Designing a minibinder for a Clostridium MarR regulator

The target is a MarR family DNA-binding transcriptional regulator from Clostridium.

Target sequence: MSADNIKCEALGKYISIVYRQGNAFLTKKFSKYNLSSGQYMFLIQLYAKDGLSQEELSYKLNIDKGTTARAIQKLEQEGYIIRIKDEKDKRTNRIYLTEKAKEIRIGFFDILINWNNILTSGLTEDEVEIAIMLMKKIAYNNLNETPTHIDS

Starting binder sequence: SIDFDAMTDEENEELAKELFETIKELVKEAESRGLPKALEFAKKAVKQAKFYVNFLGPDADPKAIAEFHKEFVDAFRRKIEEEAAQ

In silico complex, binder last:
Amino acid sequence: MSADNIKCEALGKYISIVYRQGNAFLTKKFSKYNLSSGQYMFLIQLYAKDGLSQEELSYKLNIDKGTTARAIQKLEQEGYIIRIKDEKDKRTNRIYLTEKAKEIRIGFFDILINWNNILTSGLTEDEVEIAIMLMKKIAYNNLNETPTHIDS
Amino acid sequence: SIDFDAMTDEENEELAKELFETIKELVKEAESRGLPKALEFAKKAVKQAKFYVNFLGPDADPKAIAEFHKEFVDAFRRKIEEEAAQ
């Protein structure tokens, strides 16, 4: 077994640990907004750009259409979003933030920032920069099957 | 005319400069009035503003960034006045 295969498996282990710990922290903190782990990720996308479709949200988050639809329904029930038919493509619903969602924006991102501070608390600023750079490369390479041969 | 949907990375950076200049002025005010809790908030707010821009990334609507920055400035002003009243 090559060292590359062992390192790849070990990296996935730590990604899973960090994800699980973050999900537990964020779910607890977001409970005051009646948001579960499956919902706040959609709000993040809409805070960055309002008016995305359900299909665009599903694609951006790499979450199946059924799970996306349920998350959007729950956000609508909680009053955080509304659905409006696209004027140019009436088969498409566009998702917009409500005033309620805008009112919680600072507190919402404060929770995300607090988790990031916990995540990086044992790292220097240089180590944080390197970690972000490497994680971006890893996340992008998952869209390409082989990082060493884009054309192959 | 200005096309808000076509704002460049340079325009987003200029908005960030304006935010930081405003924060600097509020820090000077908090320092001159001896408000250590407001100063601690300002240090946290600068780090949070940088995180927010980086977290949303280049896909973010410039209006969403500007609104968030304004909200930070308003929160800092409020923190200054709350502590000064104590």
């Amino acid at each position: 077994m090559s060292a590359d295969n062992i390192k790849c498996e070990a990296l996935g282990k730590y990604i899973s640990i960090v994800y699980r710990q973050g999900n537990a922290f964020l779910t607890k903190k977001f409970s005051k907004y009646n948001l579960s782990s499956g919902q706040y990720m959609f709000l993040i996308q809409l805070y960055a750009k309002d008016g995305l479709s359900q299909e665009e949200l599903s694609y951006k988050l790499n979450i199946d259409k059924g799970t996306t639809a349920r998350a959007i329904q729950k956000l609508e029930q909680e009053g955080y979003i509304i659905r409006i038919k696209d004027e140019k493509d009436k088969r498409t619903n566009r998702i917009y933030l409500t005033e309620k969602a805008k009112e919680i924006r600072i507190g919402f991102f404060d929770i995300l920032i607090n988790w990031n501070n916990i995540l990086t608390s044992g790292l220097t600023e240089d180590e944080v920069e390197i970690a972000i750079m490497l994680m971006k490369k890893i996340a992008y390479n998952n869209l390409n099957e082989t990082p060493t041969h884009i054309d192959s | 005319s200005i096309d808000f949907d076509a704002m460049t990375d340079e325009e987003n950076e200029e908005l960030a400069k304006e935010l930081f200049e405003t924060i600097k002025e509020l820090v000077k005010e908090a320092e001159s009035r001896g408000l250590p809790k407001a100063l601690e908030f300002a240090k946290k707010a600068v780090k949070q503003a940088k995180f927010y821009v980086n977290f949303l990334g280049p896909d973010a609507d410039p209006k969403a960034i500007a609104e968030f920055h304004k909200e930070f400035v308003d929160a800092f002003r409020r923190k200054i006045e709350e502590e000064a009243a104590q």

Every structure and binding outcome here is predicted from a model of the interface, not measured.

1. In the starting binder, the first parent, Y52 on helix 2 rests against target F109, while loop residue D59 only brushes target A48, K49 and K60. What does Y52→F + D59→E do? The mutant ranks better and becomes the parent. F52 keeps the F109 contact, and E59 forms a salt bridge with K60. Glutamate's longer reach may help, but this comparison cannot separate the two mutations.

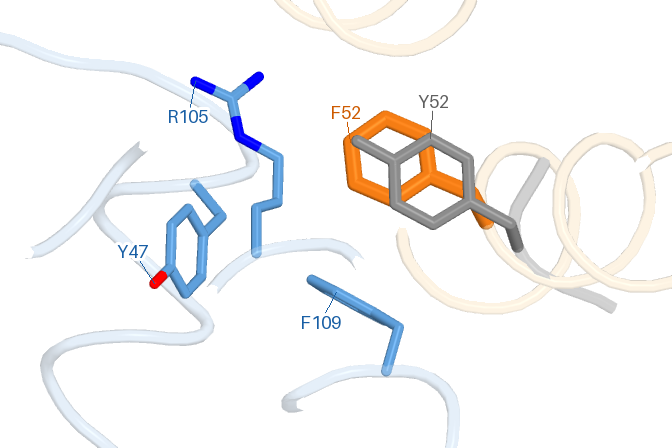
Y52→F beside target Y47, R105 and F109, with the old side chain gray, the new one orange and target residues blue. Here and below, any dashes link polar atoms that lie close in one sampled model; the text follows the consensus of the predictions, so the two can differ.

2. Binder E71, on helix 3, pairs with target R105 and touches I106. How does removing its charge with E71→Q turn out? It is predicted to improve binding and is kept. Q71 still touches I106 and now hydrogen-bonds to the backbone of target K102, probably because an amide can donate a hydrogen bond where a carboxylate cannot.

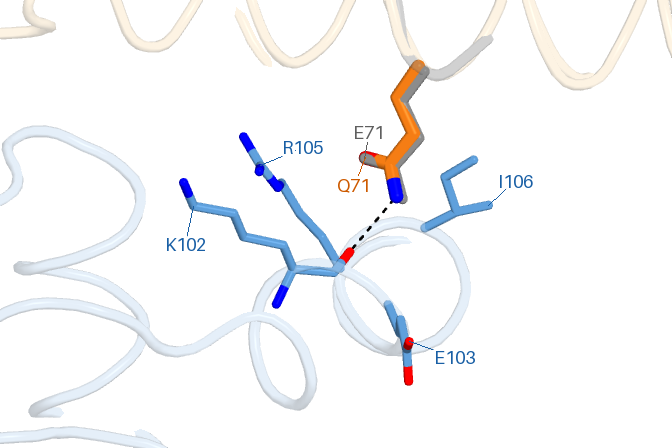
E71→Q with target K102, E103, R105 and I106.

3. On binder helix 2, Q48 hydrogen-bonds to target D110 and lies against I113. What follows from Q48→L? The mutant ranks worse, so the parent stays. L48 meets target F109, D110 and I113, while binder F68 gains contact with F109 and binder F55 loses it. In this parent, the new packing apparently fails to repay the lost hydrogen bond.

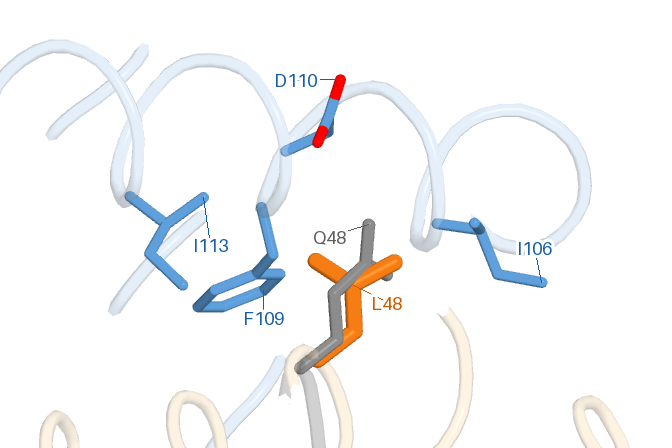
Q48→L with target I106, F109, D110 and I113.

4. Binder F51, on helix 2, sits among target F109, L112, I113 and N116, and E67, on helix 3, forms a salt bridge with target R105. How does F51→M + E67→M fare? It is predicted to bind far more weakly and is dropped. M51 retains only I113 and N116, and M67 hardly reaches R105. Both losses could contribute, and they seem to outweigh new contacts from binder A64 and F68 to target A48 and F109, respectively.

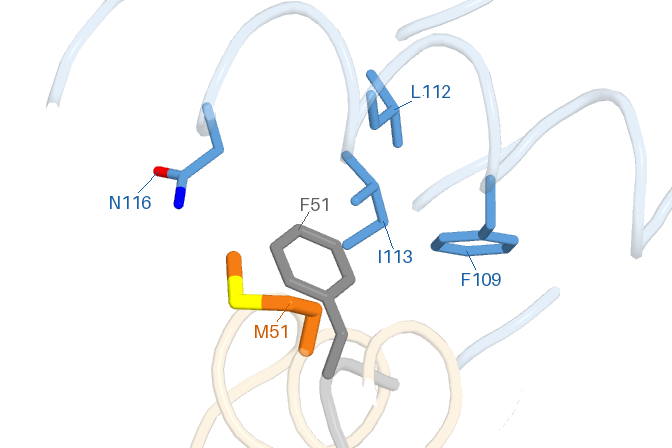
F51→M with target F109, L112, I113 and N116.

5. The ring of binder F68, on helix 3, lies against target R105 and I106. What happens with F68→N? Predicted binding weakens, and F68 stays. N68 only grazes R105, and binder Q71 loses its bond to the target K102 backbone. A small polar side chain probably cannot cover the surface the ring does.

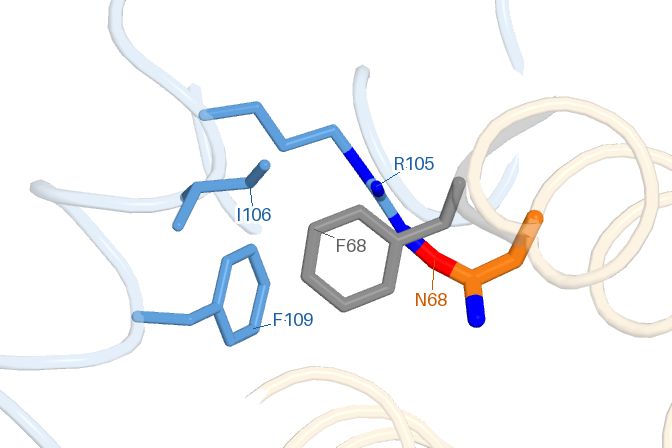
F68→N with target R105, I106 and F109.

6. In the binder's loop, E59 pairs with target K60. Does E59→Q, similar in shape but neutral, make a difference? The mutant ranks worse and is set aside. Q59 scarcely contacts K60, so the lost salt bridge may explain the drop, at least in this parent.

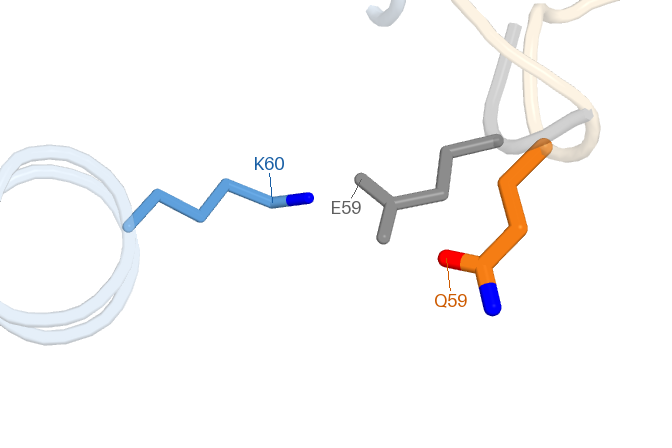
E59→Q with target K60.

7. Binder F72, on helix 3, touches target I106. Where does F72→L rank? It ranks better and becomes the parent. L72 touches the same residue, and binder F55 loses contact with target F109. These contacts do not explain the gain.

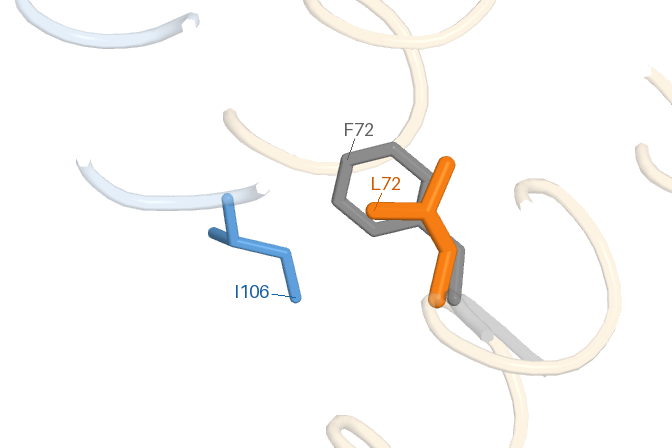
F72→L with target I106.

8. Binder D5 lies in a loop with no lasting target contact, and F41, on helix 2, just brushes target I106. What comes of D5→Q + F41→W? The ranking is about the same, and neither mutation is kept. Q5 finds no partner, while the larger W41 settles against I106, so added contact need not bring a predicted gain.

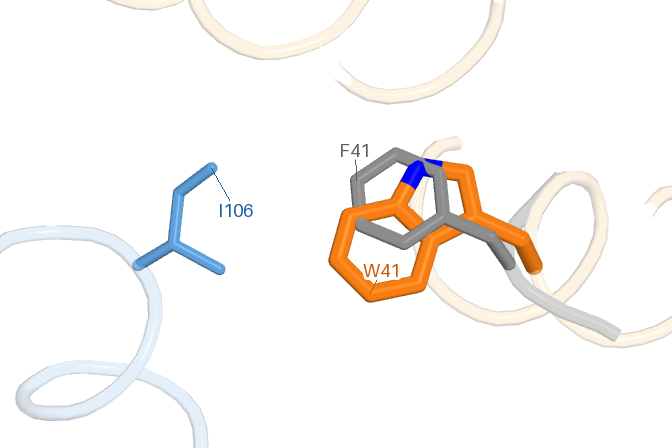
F41→W with target I106.

9. Binder F4, also in a loop, makes no consistent contact with the target. Does F4→S matter? Predicted binding is essentially unchanged, and the parent stays. S4 has no steady partner either, suggesting that this position lies outside the interface.

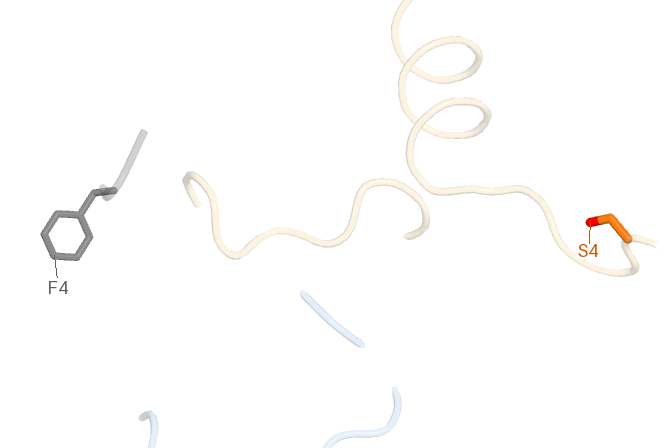
F4→S, with the old binder overlaid on the new pose and no target residue near enough to draw.

10. In the parent's model, L56 on helix 2 touches target A48, loop residue E59 only skims target Q45, A48 and K49, and E67 forms salt bridges with target K102 and R105. What about L56→I + E59→K + E67→R? The mutant ranks far worse and is discarded. I56 keeps A48, but K59 has no stable contact, R67 hardly meets R105, and binder Q71 loses a hydrogen bond to R105. Repulsion from the target's basic residues is a plausible cause, though no single mutation is isolated.

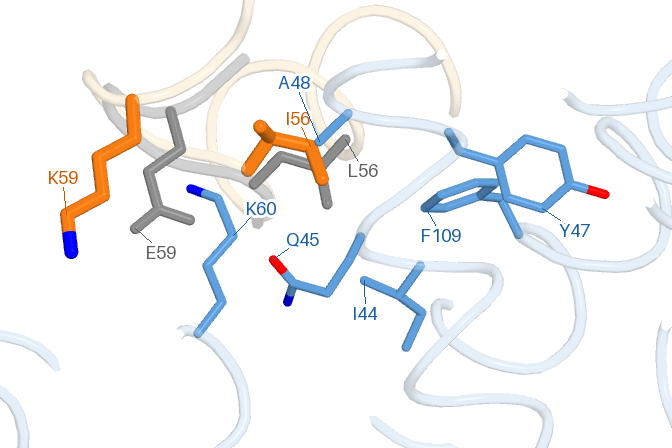
L56→I + E59→K with target I44, Q45, Y47, A48, K60 and F109.

11. Binder loop residue D61 makes a backbone-to-backbone hydrogen bond with target A48 and leans on K49. What is the effect of D61→T? The mutant is predicted to bind more tightly and becomes the parent. T61 preserves both contacts and adds a hydrogen bond to the A48 backbone, likely through its hydroxyl, which may anchor the loop.

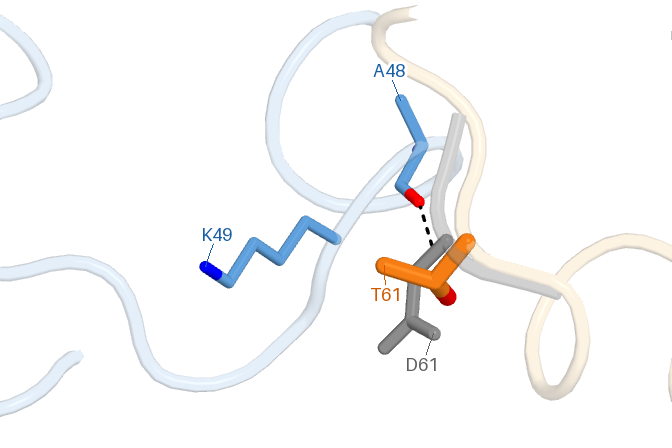
D61→T with target A48 and K49.

12. Binder F52 now contacts target Y47 and F109. How does restoring the hydroxyl with F52→Y compare? It ranks about level, so F52 stays. Y52 hydrogen-bonds to the Y47 backbone and touches target R105 and F109. Either ring seems adequate, which hints that D59→E matters more in the first mutant, although the parent differs.

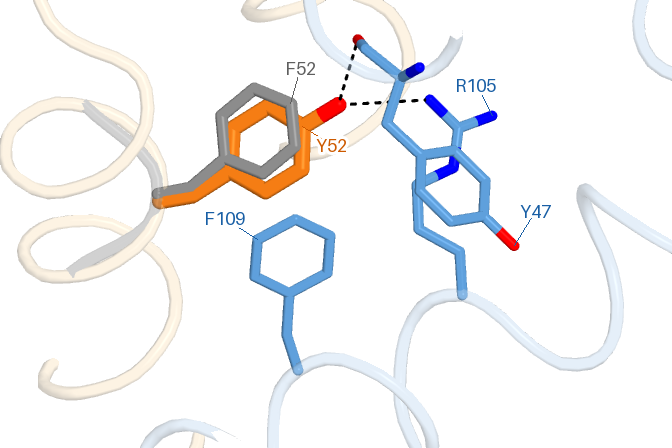
F52→Y with target Y47, R105 and F109.

13. In the current parent, Q48 hydrogen-bonds to the backbone of target I106 and touches I106 and I113. What does Q48→L do here? Predicted binding hardly changes, and the mutation is not kept. L48 rests on target F109 and D110, apparently an even trade. Compared with mutant 3, this suggests that a mutation's effect depends on its surroundings.

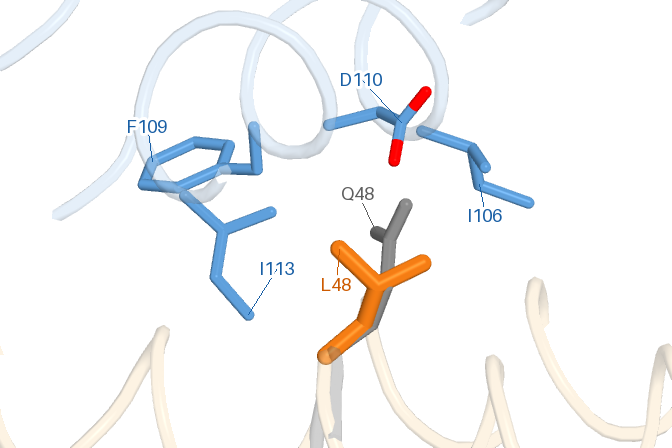
Q48→L beside target I106, F109, D110 and I113.

14. Binder T61 hydrogen-bonds to the backbone of target A48 and touches K49. How does T61→E fare? It ranks about the same, and T61 stays. E61 keeps the backbone-to-backbone bond and the K49 contact but lacks threonine's extra bond, and binder A64 leaves A48. A new salt bridge and packing between binder E67 and target K102 may compensate.

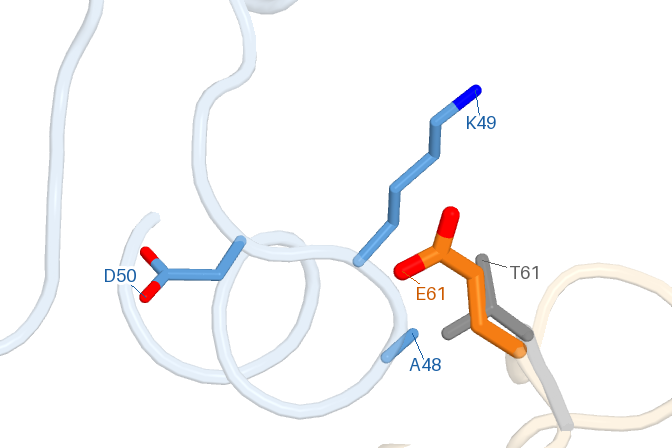
T61→E with target A48, K49 and D50.

15. Binder Q48 still engages target I106 and I113, whereas P58 in the binder's loop and F76 on its helix 3 have no lasting target contact. What results from Q48→L + P58→D + F76→A? The combination is predicted to improve binding and is carried forward. L48 again lies on target F109 and D110, while D58 and A76 find no partners. Since Q48→L alone is neutral in the same parent, the others may act indirectly, but the contacts do not show how.

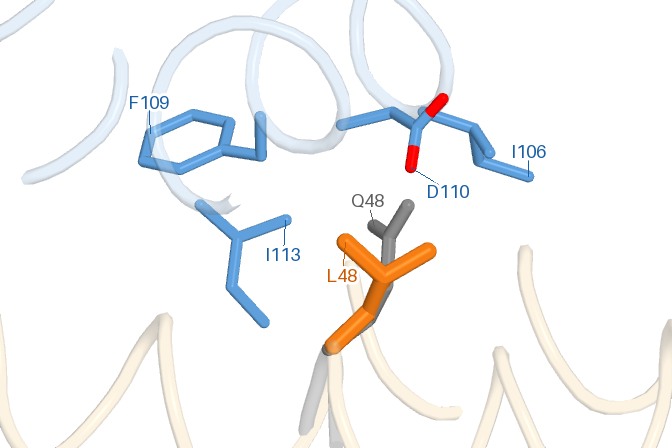
Q48→L among target I106, F109, D110 and I113.

16. Binder E59 now hydrogen-bonds to target Q45 and pairs with K60. What happens with E59→M? The ranking barely moves, and E59 stays. M59 only brushes target Q45, A48 and K49. The contacts do not explain why methionine is tolerated here when glutamine ranks worse earlier, but the salt bridge appears dispensable in this parent.

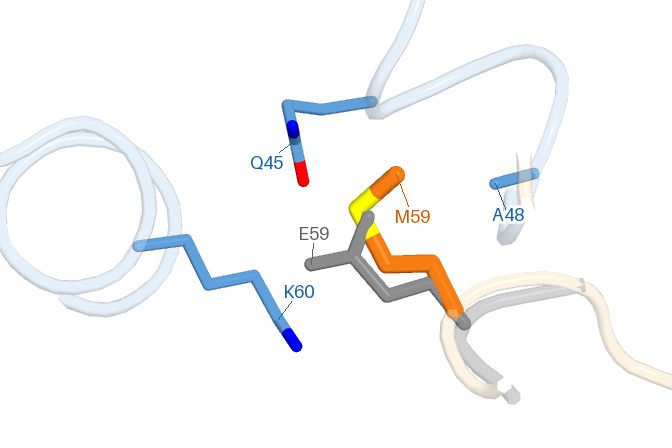
E59→M with target Q45, A48 and K60.

17. Binder F51 covers target F109, L112, I113 and N116, binder F52 also touches F109, and A60 in the binder's loop grazes target A48. Where does F51→Y + F52→D + A60→S land? It is predicted to impair binding greatly and is dropped. Neither Y51 nor D52 holds a steady contact, binder L56 loses A48, and binder E67 and Q71 lose their bonds to target R105. Binder S60, F41 and F68 gain contact with target A48, I106 and F109, respectively. Polar groups on a hydrophobic patch are the likely trouble, though the mutations' shares cannot be separated.

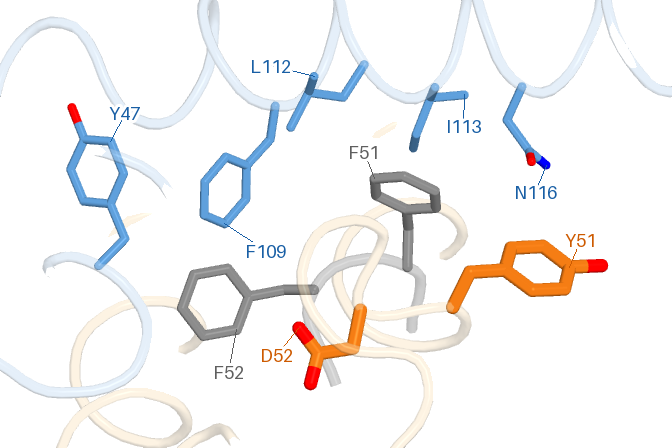
F51→Y + F52→D with target Y47, F109, L112, I113 and N116.

The best design overall is mutant 15, which ranks far better than the start and has a confidently predicted interface. It carries Q48→L + Y52→F + P58→D + D59→E + D61→T + E71→Q + F72→L + F76→A.

Final binder sequence: SIDFDAMTDEENEELAKELFETIKELVKEAESRGLPKALEFAKKAVKLAKFFVNFLGDEATPKAIAEFHKQLVDAARRKIEEEAAQ

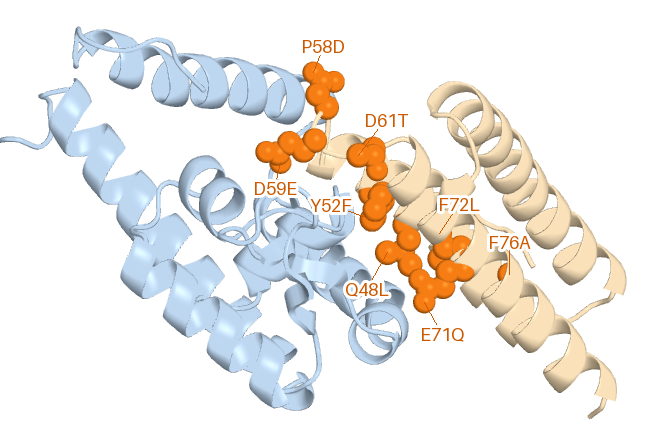
The final complex, with the target pale blue, the binder pale orange and side chains that differ from the start as orange spheres.

The predictions favor a hydrophobic face on binder helix 2, where L48, F51, F52, F55 and L56 together cover target I44, A48, F109, L112 and I113. Phenylalanine is the best-supported choice at binder position 51, while 52 accepts phenylalanine or tyrosine. On helix 3, they favor F68 and L72 against target I106, with the amide of binder Q71 bonding to target R105 and the K102 backbone.

Around this core, the model pairs binder K44, E59 and E67 with target D110, K60 and R105, respectively, although methionine can also serve at 59. Binder position 61 holds the backbone of target A48, with threonine favored over aspartate and glutamate about as good as threonine. The predictions argue against a small polar residue at binder position 68. From combined mutations only, they also caution against replacing F51, putting a charge at 52, or placing positive side chains at 59 and 67.